The binder covers a surface of a multidrug transporter from Eubacteriales that is made of one face of a helical stretch and the exposed edge of a short strand beside it. Aromatic and aliphatic side chains fill the middle of this surface, and lysines and an arginine stand around the rim.

Target sequence: MDWSKADWKLFCACIGEWQETYIKRLNEQYIEILSGDGLASDKFWKLNQRIQEDKKNLGVKMSLRKPDIALTLVNLLNENVISLDDLNGFSKELQENVKQLKTRLVERE

Starting design, a 66-residue minibinder: QSYSEVTFTFPLNASHDEMFDAQYDYLDELKEVDPEAYERARVVYEPPQSPGTRTFTIVIEDDDDQ

The two are predicted to dock like this:
């Protein structure tokens, strides 16, 4: 699905805020790791492992190929980076496409 | 395999319109000049490693061996 200019512009305006909010949630989890009982070195290496895993999440780093915004939005929804309410400003055509794709992916699971 | 990479860097106070226009104009021109490169292009969004900036990177994987 080709992006409309308006949908692309809105996505570019939102993605930074979505990622920042997601990273704030990760930081709370990192604090919990460091605050628990146990050896300081175990906490250090657990935090390192979690950061390396989390760097791969769309809420931290995203690569947008062939401007496929509908699939990208479905993936962000499935990873709980965004909610359906975050889509309200996008075109109705895009919102419908996202809902259809999300339904198909759920049915296959 | 080789590829091209272009990073656009803005101060923190840059508007979202300014950042979008740079991205859109680059990709729009690429689509006109080299549609196959456009199809291989991707935009990478991630927190910048240098505080005090906003960035995005456009990556194009070239298949010159083909």
């Amino acid at each position: 699905m080709d992006w409309s200019k308006a949908d692309w512009k809105l996505f570019c305006a939102c993605i930074g805020e979505w990622q920042e909010t997601y990273i704030k949630r990760l930081n709370e989890q990192y604090i919990e790791i460091l605050s628990g009982d146990g050896l300081a070195s175990d906490k250090f290496w657990k935090l390192n492992q979690r950061i390396q895993e989390d760097k791969k999440n769309l809420g931290v780093k995203m690569s947008l190929r062939k401007p496929d915004i509908a699939l990208t939005l479905v993936n962000l929804l499935n990873e709980n980076v965004i909610s359906l309410d975050d889509l309200n400003g996008f075109s109705k055509e895009l919102q419908e496409n996202v809902k259809q794709l999300k339904t198909r992916l759920v049915e296959r699971e | 395999q080789s590829y091209s990479e272009v990073t656009f860097t803005f101060p923190l106070n840059a508007s979202h319109d300014e950042m979008f226009d740079a991205q859109y104009d680059y990709l729009d021109e690429l689509k006109e000049v080299d549609p196959e490169a456009y199809e291989r292009a991707r935009v990478v969004y991630e927190p910048p490693q240098s505080p005090g900036t906003r960035t995005f990177t456009i990556v194009i994987e070239d298949d010159d061996d083909q």

At the start, the binder's first helix lies across target K5, W8, K9, C12 and A13. Its second strand pairs with the target strand through backbone hydrogen bonds, from V43 to target L64 and from Y45 to target M62, and P47 in the following loop rests against target I23. All structures and binding outcomes here are computed predictions rather than measurements.

The predicted outcome of Y45F/T55F is a gain in binding to the target. Binder Y45 sits among target F11, C12, I15 and L64. Phenylalanine keeps these neighbours and the backbone hydrogen bonds to target Q19 and M62, and also lies against target W8 and M62. A ring without a hydroxyl plausibly suits so nonpolar a pocket. Meanwhile, binder H16 gains contact with target K9 and C12. Position 55, in the third strand, has no lasting contact before or after, but its contribution cannot be separated out. Both mutations are carried forward as the running best.

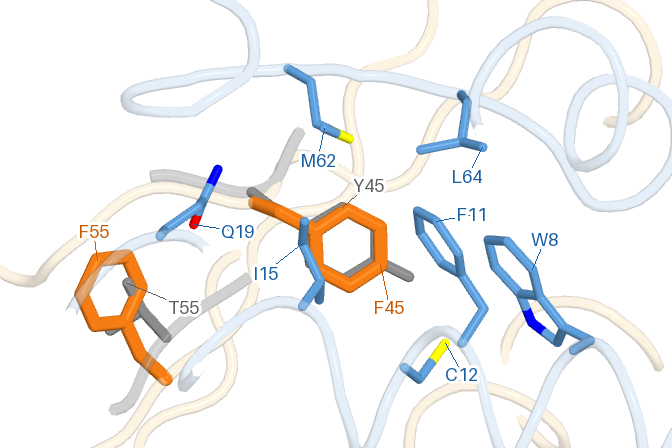
Y45F/T55F with target W8, F11, C12, I15, Q19, M62 and L64, showing old side chains in gray, new ones in orange and target residues in blue. Throughout, dashed lines are the polar contacts of just the one model drawn; the description keeps to bonds found in a majority of the models.

In this model, D17S/V43L appears to leave the binder worse at binding the target. In the first helix, serine replaces the salt bridge from binder D17 to target K9 with a hydrogen bond. Leucine at strand position 43 touches target W8 and pairs with target L64 just as valine does, though binder Q23 stops lying against W8. The lost charge pair or crowding near the tryptophan could be responsible, and neither mutation is kept.

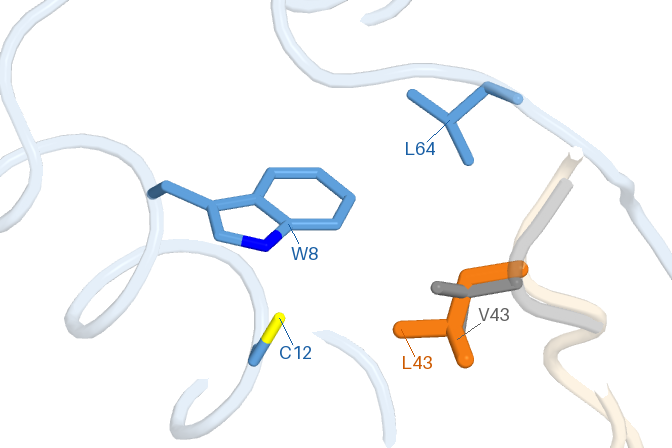
V43L with target W8, C12 and L64.

The E39F/R42E variant is expected to lose affinity for the target. Binder E39, in the second helix, forms a salt bridge with target R65, whereas phenylalanine makes a backbone hydrogen bond to R65 and leans on target P67. At strand position 42, glutamate removes a positive charge from beside R65 and hydrogen-bonds to target S63, but forms no replacement salt bridge. Losing that charge pair may outweigh the new contacts.

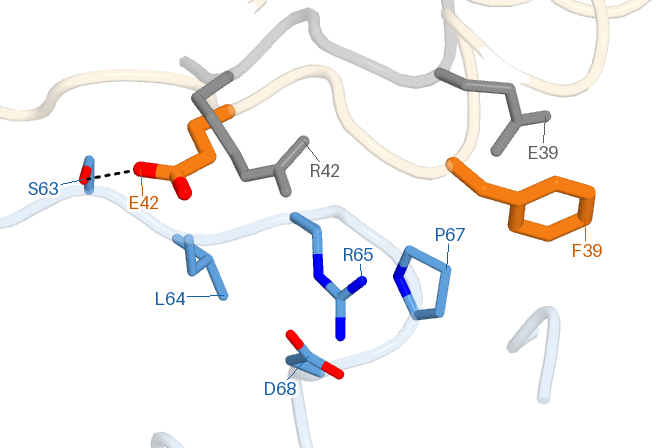
E39F/R42E with target S63, L64, R65, P67 and D68.

Variant V44S is predicted to preserve affinity. Binder V44, on the paired strand, lies against target K61; serine instead hydrogen-bonds to the backbone of target M62, and binder F45 slips away from target F11. The exchange seems roughly even, and the running best keeps its valine.

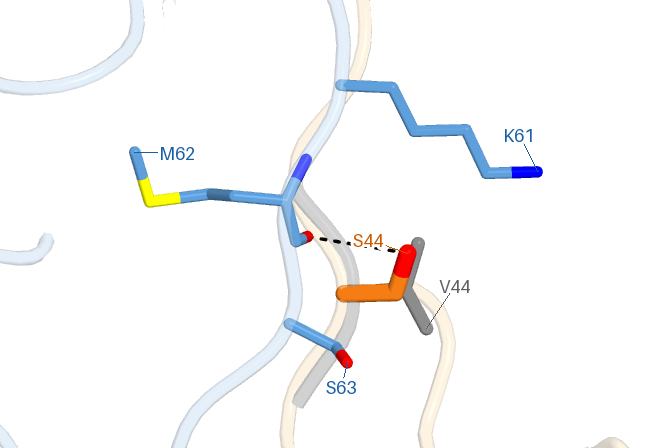
V44S with target K61, M62 and S63.

The computed outcome of R42Y is no real change in binding. Tyrosine covers target S63, L64 and R65 as the binder's arginine does, without bringing a like charge close to R65. That repulsion therefore seems to cost little, or its removal is offset by something else. R42 stays.

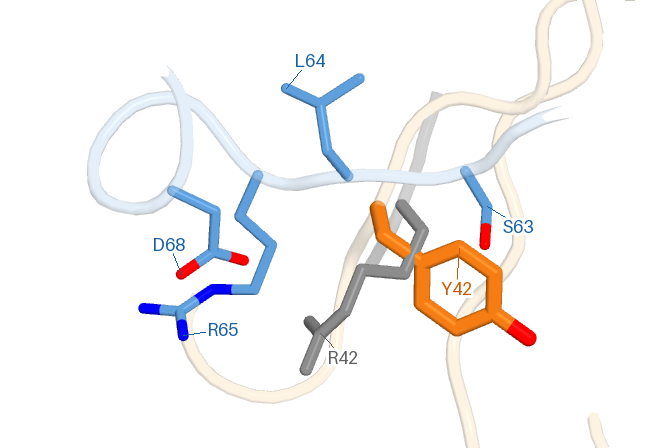
R42Y with target S63, L64, R65 and D68.

In this model, F20E appears to leave the binder far worse at binding the target. Binder F20 projects from the first helix onto target K5, W8, K9 and C12, while glutamate reaches only K9 and C12. Binder D21 picks up salt bridges to target K5 and K9, and binder H16 loses its hold on K9 and C12. Despite the nearby lysines, this spot seems to favor a broad nonpolar group that can cover the tryptophan and the lysines' hydrocarbon stems, and the new charge pairs do not compensate.

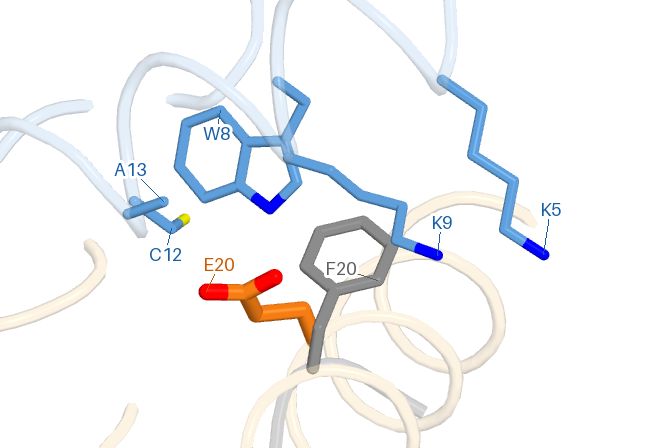
F20E with target K5, W8, K9, C12 and A13.

The S2K/S4K variant is expected to keep the affinity of the running best. Both positions are near the binder's N-terminus, in the opening loop and first strand, and neither engages the target as serine or as lysine. The added charge is probably too remote to matter, and it is not retained.

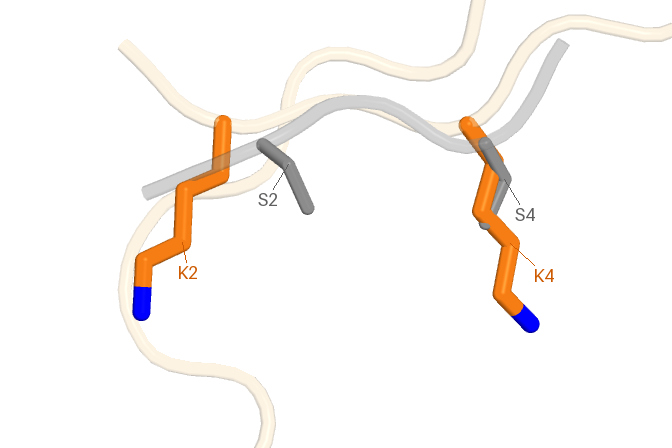
S2K/S4K, with no target residue close enough to draw.

Variant Q23M/R42Y is predicted to lower affinity. Binder Q23, in the first helix, both lies against target W8 and hydrogen-bonds to it. Methionine keeps the nonpolar contact and adds target C12, but gives up the hydrogen bond. Binder Y42 here touches target S63 and R65 but not L64. Since R42Y alone is neutral, Q23M is the likelier cause, which suggests that the tryptophan benefits from a polar partner.

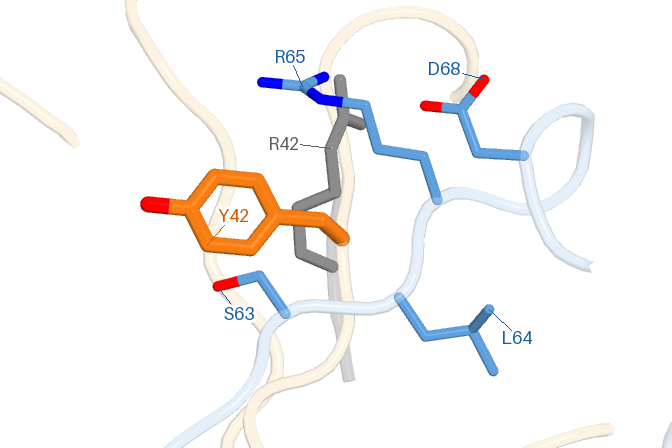
R42Y, within Q23M/R42Y, with target S63, L64, R65 and D68.

The predicted outcome of F20E/E46T is a large loss of binding. Glutamate at binder position 20 again leaves target K5 and W8 uncovered, and neither its hydrogen bond to the backbone of target A13 nor the salt bridges from binder D21 rescue it. In the loop after the paired strand, threonine stays against target K61 but lacks the salt bridge that binder E46 makes. F20E alone produces a large loss, so little can be concluded about E46T.

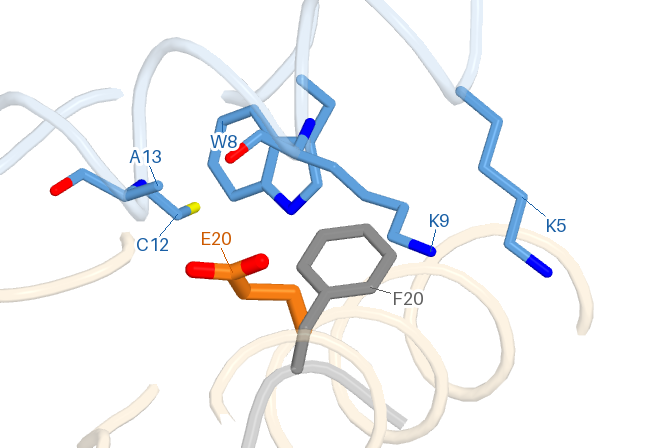
F20E, within F20E/E46T, with target K5, W8, K9, C12 and A13.

In this model, E39R/E46D appears to weaken binding. Arginine at binder position 39 only grazes target R65, and aspartate at position 46 only brushes target V60 and K61, so both salt bridges disappear. The first mutation reverses a complementary charge; the second keeps the charge on a side chain that may be too short. Their shares of the loss are unknown.

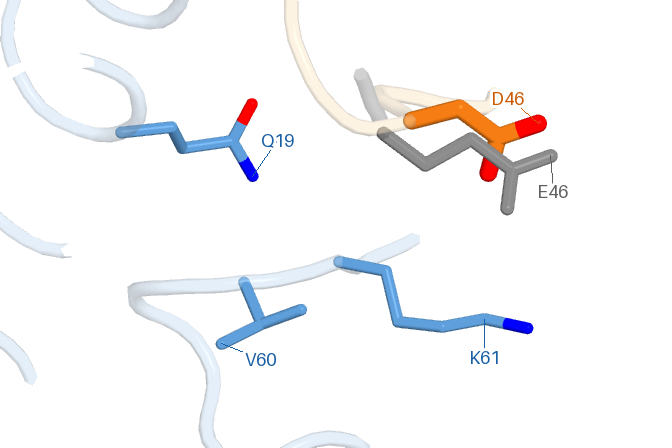
E46D, within E39R/E46D, with target Q19, V60 and K61.

The F20D/P47L variant is expected to lose a great deal of affinity. Aspartate at binder position 20 gives up the ring's contacts, making only glancing contact with target C12 and A13. Leucine at loop position 47 extends proline's contact with target I23 to target Q19 and E20. The resemblance to F20E points to the missing ring as the main cause, and the value of P47L alone remains open.

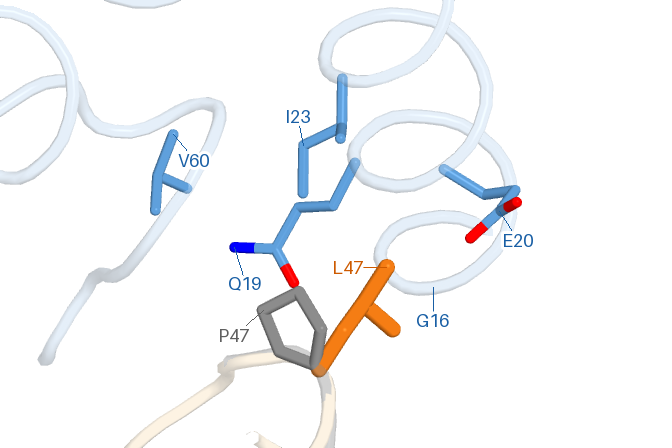
P47L, within F20D/P47L, with target G16, Q19, E20, I23 and V60.

Variant Q23R/E46Q is predicted to lower affinity. Arginine at binder position 23 touches target C12 but abandons target W8, hydrogen bond included. Glutamine at position 46 still lies against target K61 but has no charge to pair with it. Either loss could explain the result, and both echo earlier weakened variants. The running best is still Y45F/T55F.

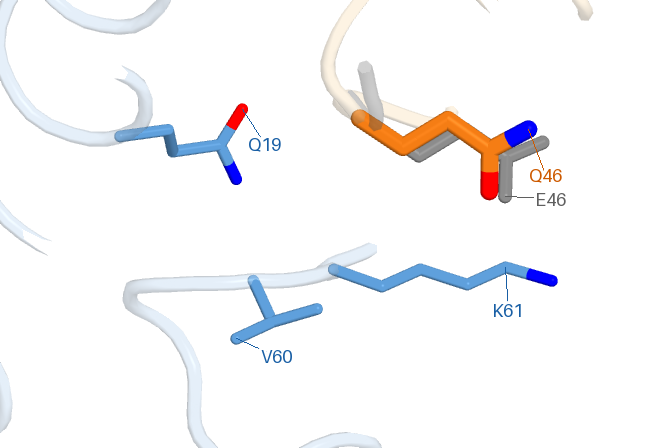
E46Q, within Q23R/E46Q, with target Q19, V60 and K61.

The computed outcome of F20W/F45A is a large loss of binding. The model cannot place this binder on the target with confidence, so there are no new contacts to compare. Alanine removes the ring that fills the pocket around target F11, I15 and L64, while tryptophan may be too bulky for the space beside target W8. With both changed together, the result does not show that tryptophan alone is unacceptable at position 20.

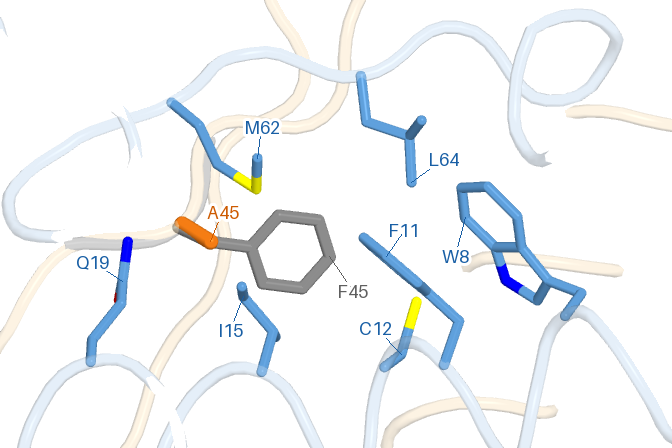
F45A, within F20W/F45A, with target W8, F11, C12, I15, Q19, M62 and L64.

In this model, H16N appears to leave the binder better at binding the target. Binder H16, early in the first helix, touches target K9, C12 and A13 and hydrogen-bonds to the K9 backbone. The smaller asparagine keeps only the A13 contact, and binder R42 loses touch with target S63. The contacts do not explain the gain. It does suggest that the histidine's interactions with K9, which also vanish in several weakened variants, are not the reason for those losses. H16N joins the running best.

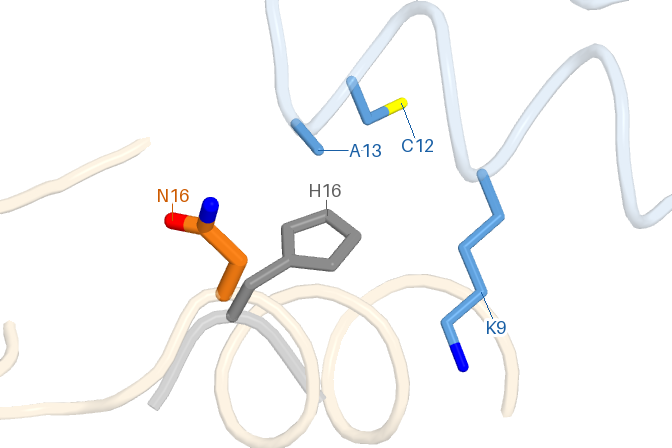
H16N with target K9, C12 and A13.

The V33R variant is expected to keep the affinity of the running best. Binder position 33 lies at the far end of the first helix and has no persistent target contact with either side chain, which fits the lack of effect. Valine stays.

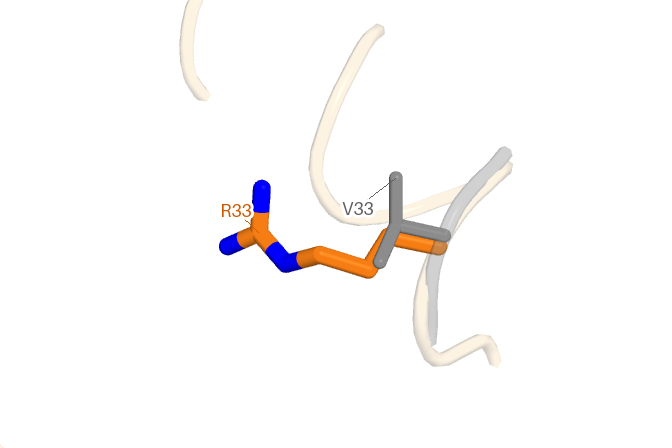
V33R, with no target residue close enough to draw.

Variant V33R/S50D is predicted to preserve affinity. Binder R33 again stays clear of the target, as does loop position 50, whether serine or aspartate. Charge at these outlying positions seems to matter little, and neither mutation is kept.

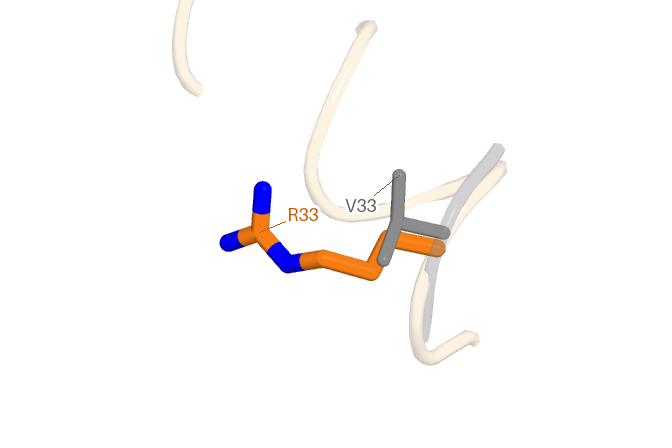
V33R, within V33R/S50D, with no target residue close enough to draw.

The predicted outcome of Y24Q/T53I is a gain in binding to the target. Glutamine at binder position 24, in the first helix, lies against target K5 as tyrosine does, so that contact needs no ring. Position 53, in the third strand, stays off the target, although isoleucine might help stabilize the binder's sheet. The contacts do not account for the gain, and neither mutation can be credited alone. Both are carried forward.

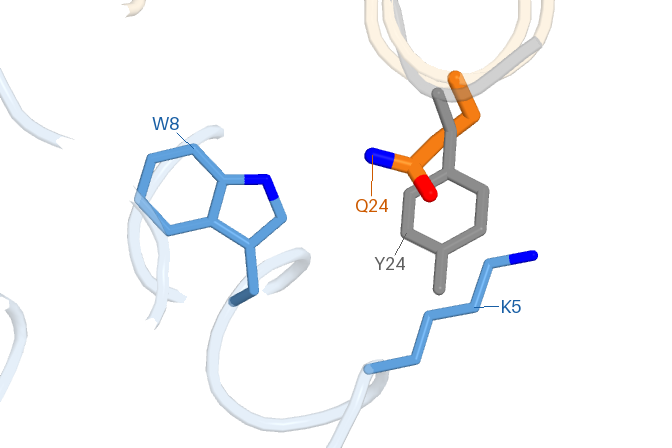
Y24Q, within Y24Q/T53I, with target K5 and W8.

The best design overall is H16N/Y24Q/Y45F/T53I/T55F. It is predicted to bind far better than the starting design, with a confidently modelled interface.

Final sequence: QSYSEVTFTFPLNASNDEMFDAQQDYLDELKEVDPEAYERARVVFEPPQSPGIRFFTIVIEDDDDQ

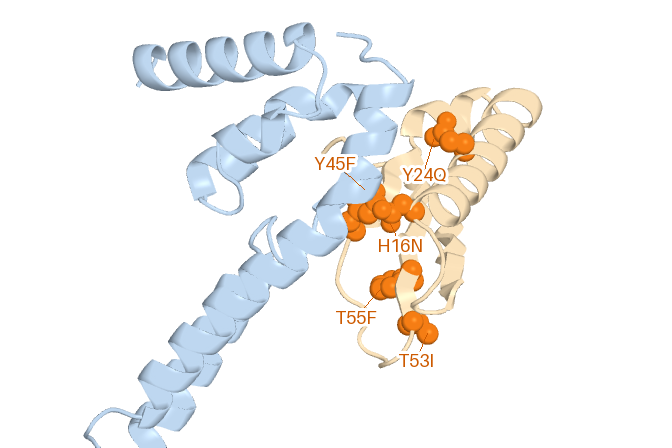
The whole final complex, with the target in pale blue, the binder in pale orange and side chains that differ from the start as orange spheres.

The predictions favor a binder that pairs a strand with target M62 and L64, through the backbone at positions 43 and 45, and sets two phenylalanines into the nonpolar centre of the site. Binder F20 covers target K5, W8, K9 and C12, and binder F45 sits among target W8, C12, I15, M62 and L64. The evidence is firmest at position 20, where every acidic replacement comes with a large predicted loss. The preference for phenylalanine over tyrosine or alanine at 45 rests on paired mutations.

Around this core, the predictions favor a glutamine at binder position 23 to hydrogen-bond to target W8, and acidic residues at 17, 39 and 46, facing target K9, R65 and K61. That support also comes from paired mutations, and of these salt bridges only the one from D17 appears in the final model. Asparagine is preferred to histidine at binder position 16, while 24, 42 and 44 tolerate some substitution, and added charge at 2, 4, 33 and 50 makes little difference. The changes to avoid are putting an acid in place of F20, emptying the pocket at 45, and giving up the hydrogen bond to target W8 or the acids along the rim.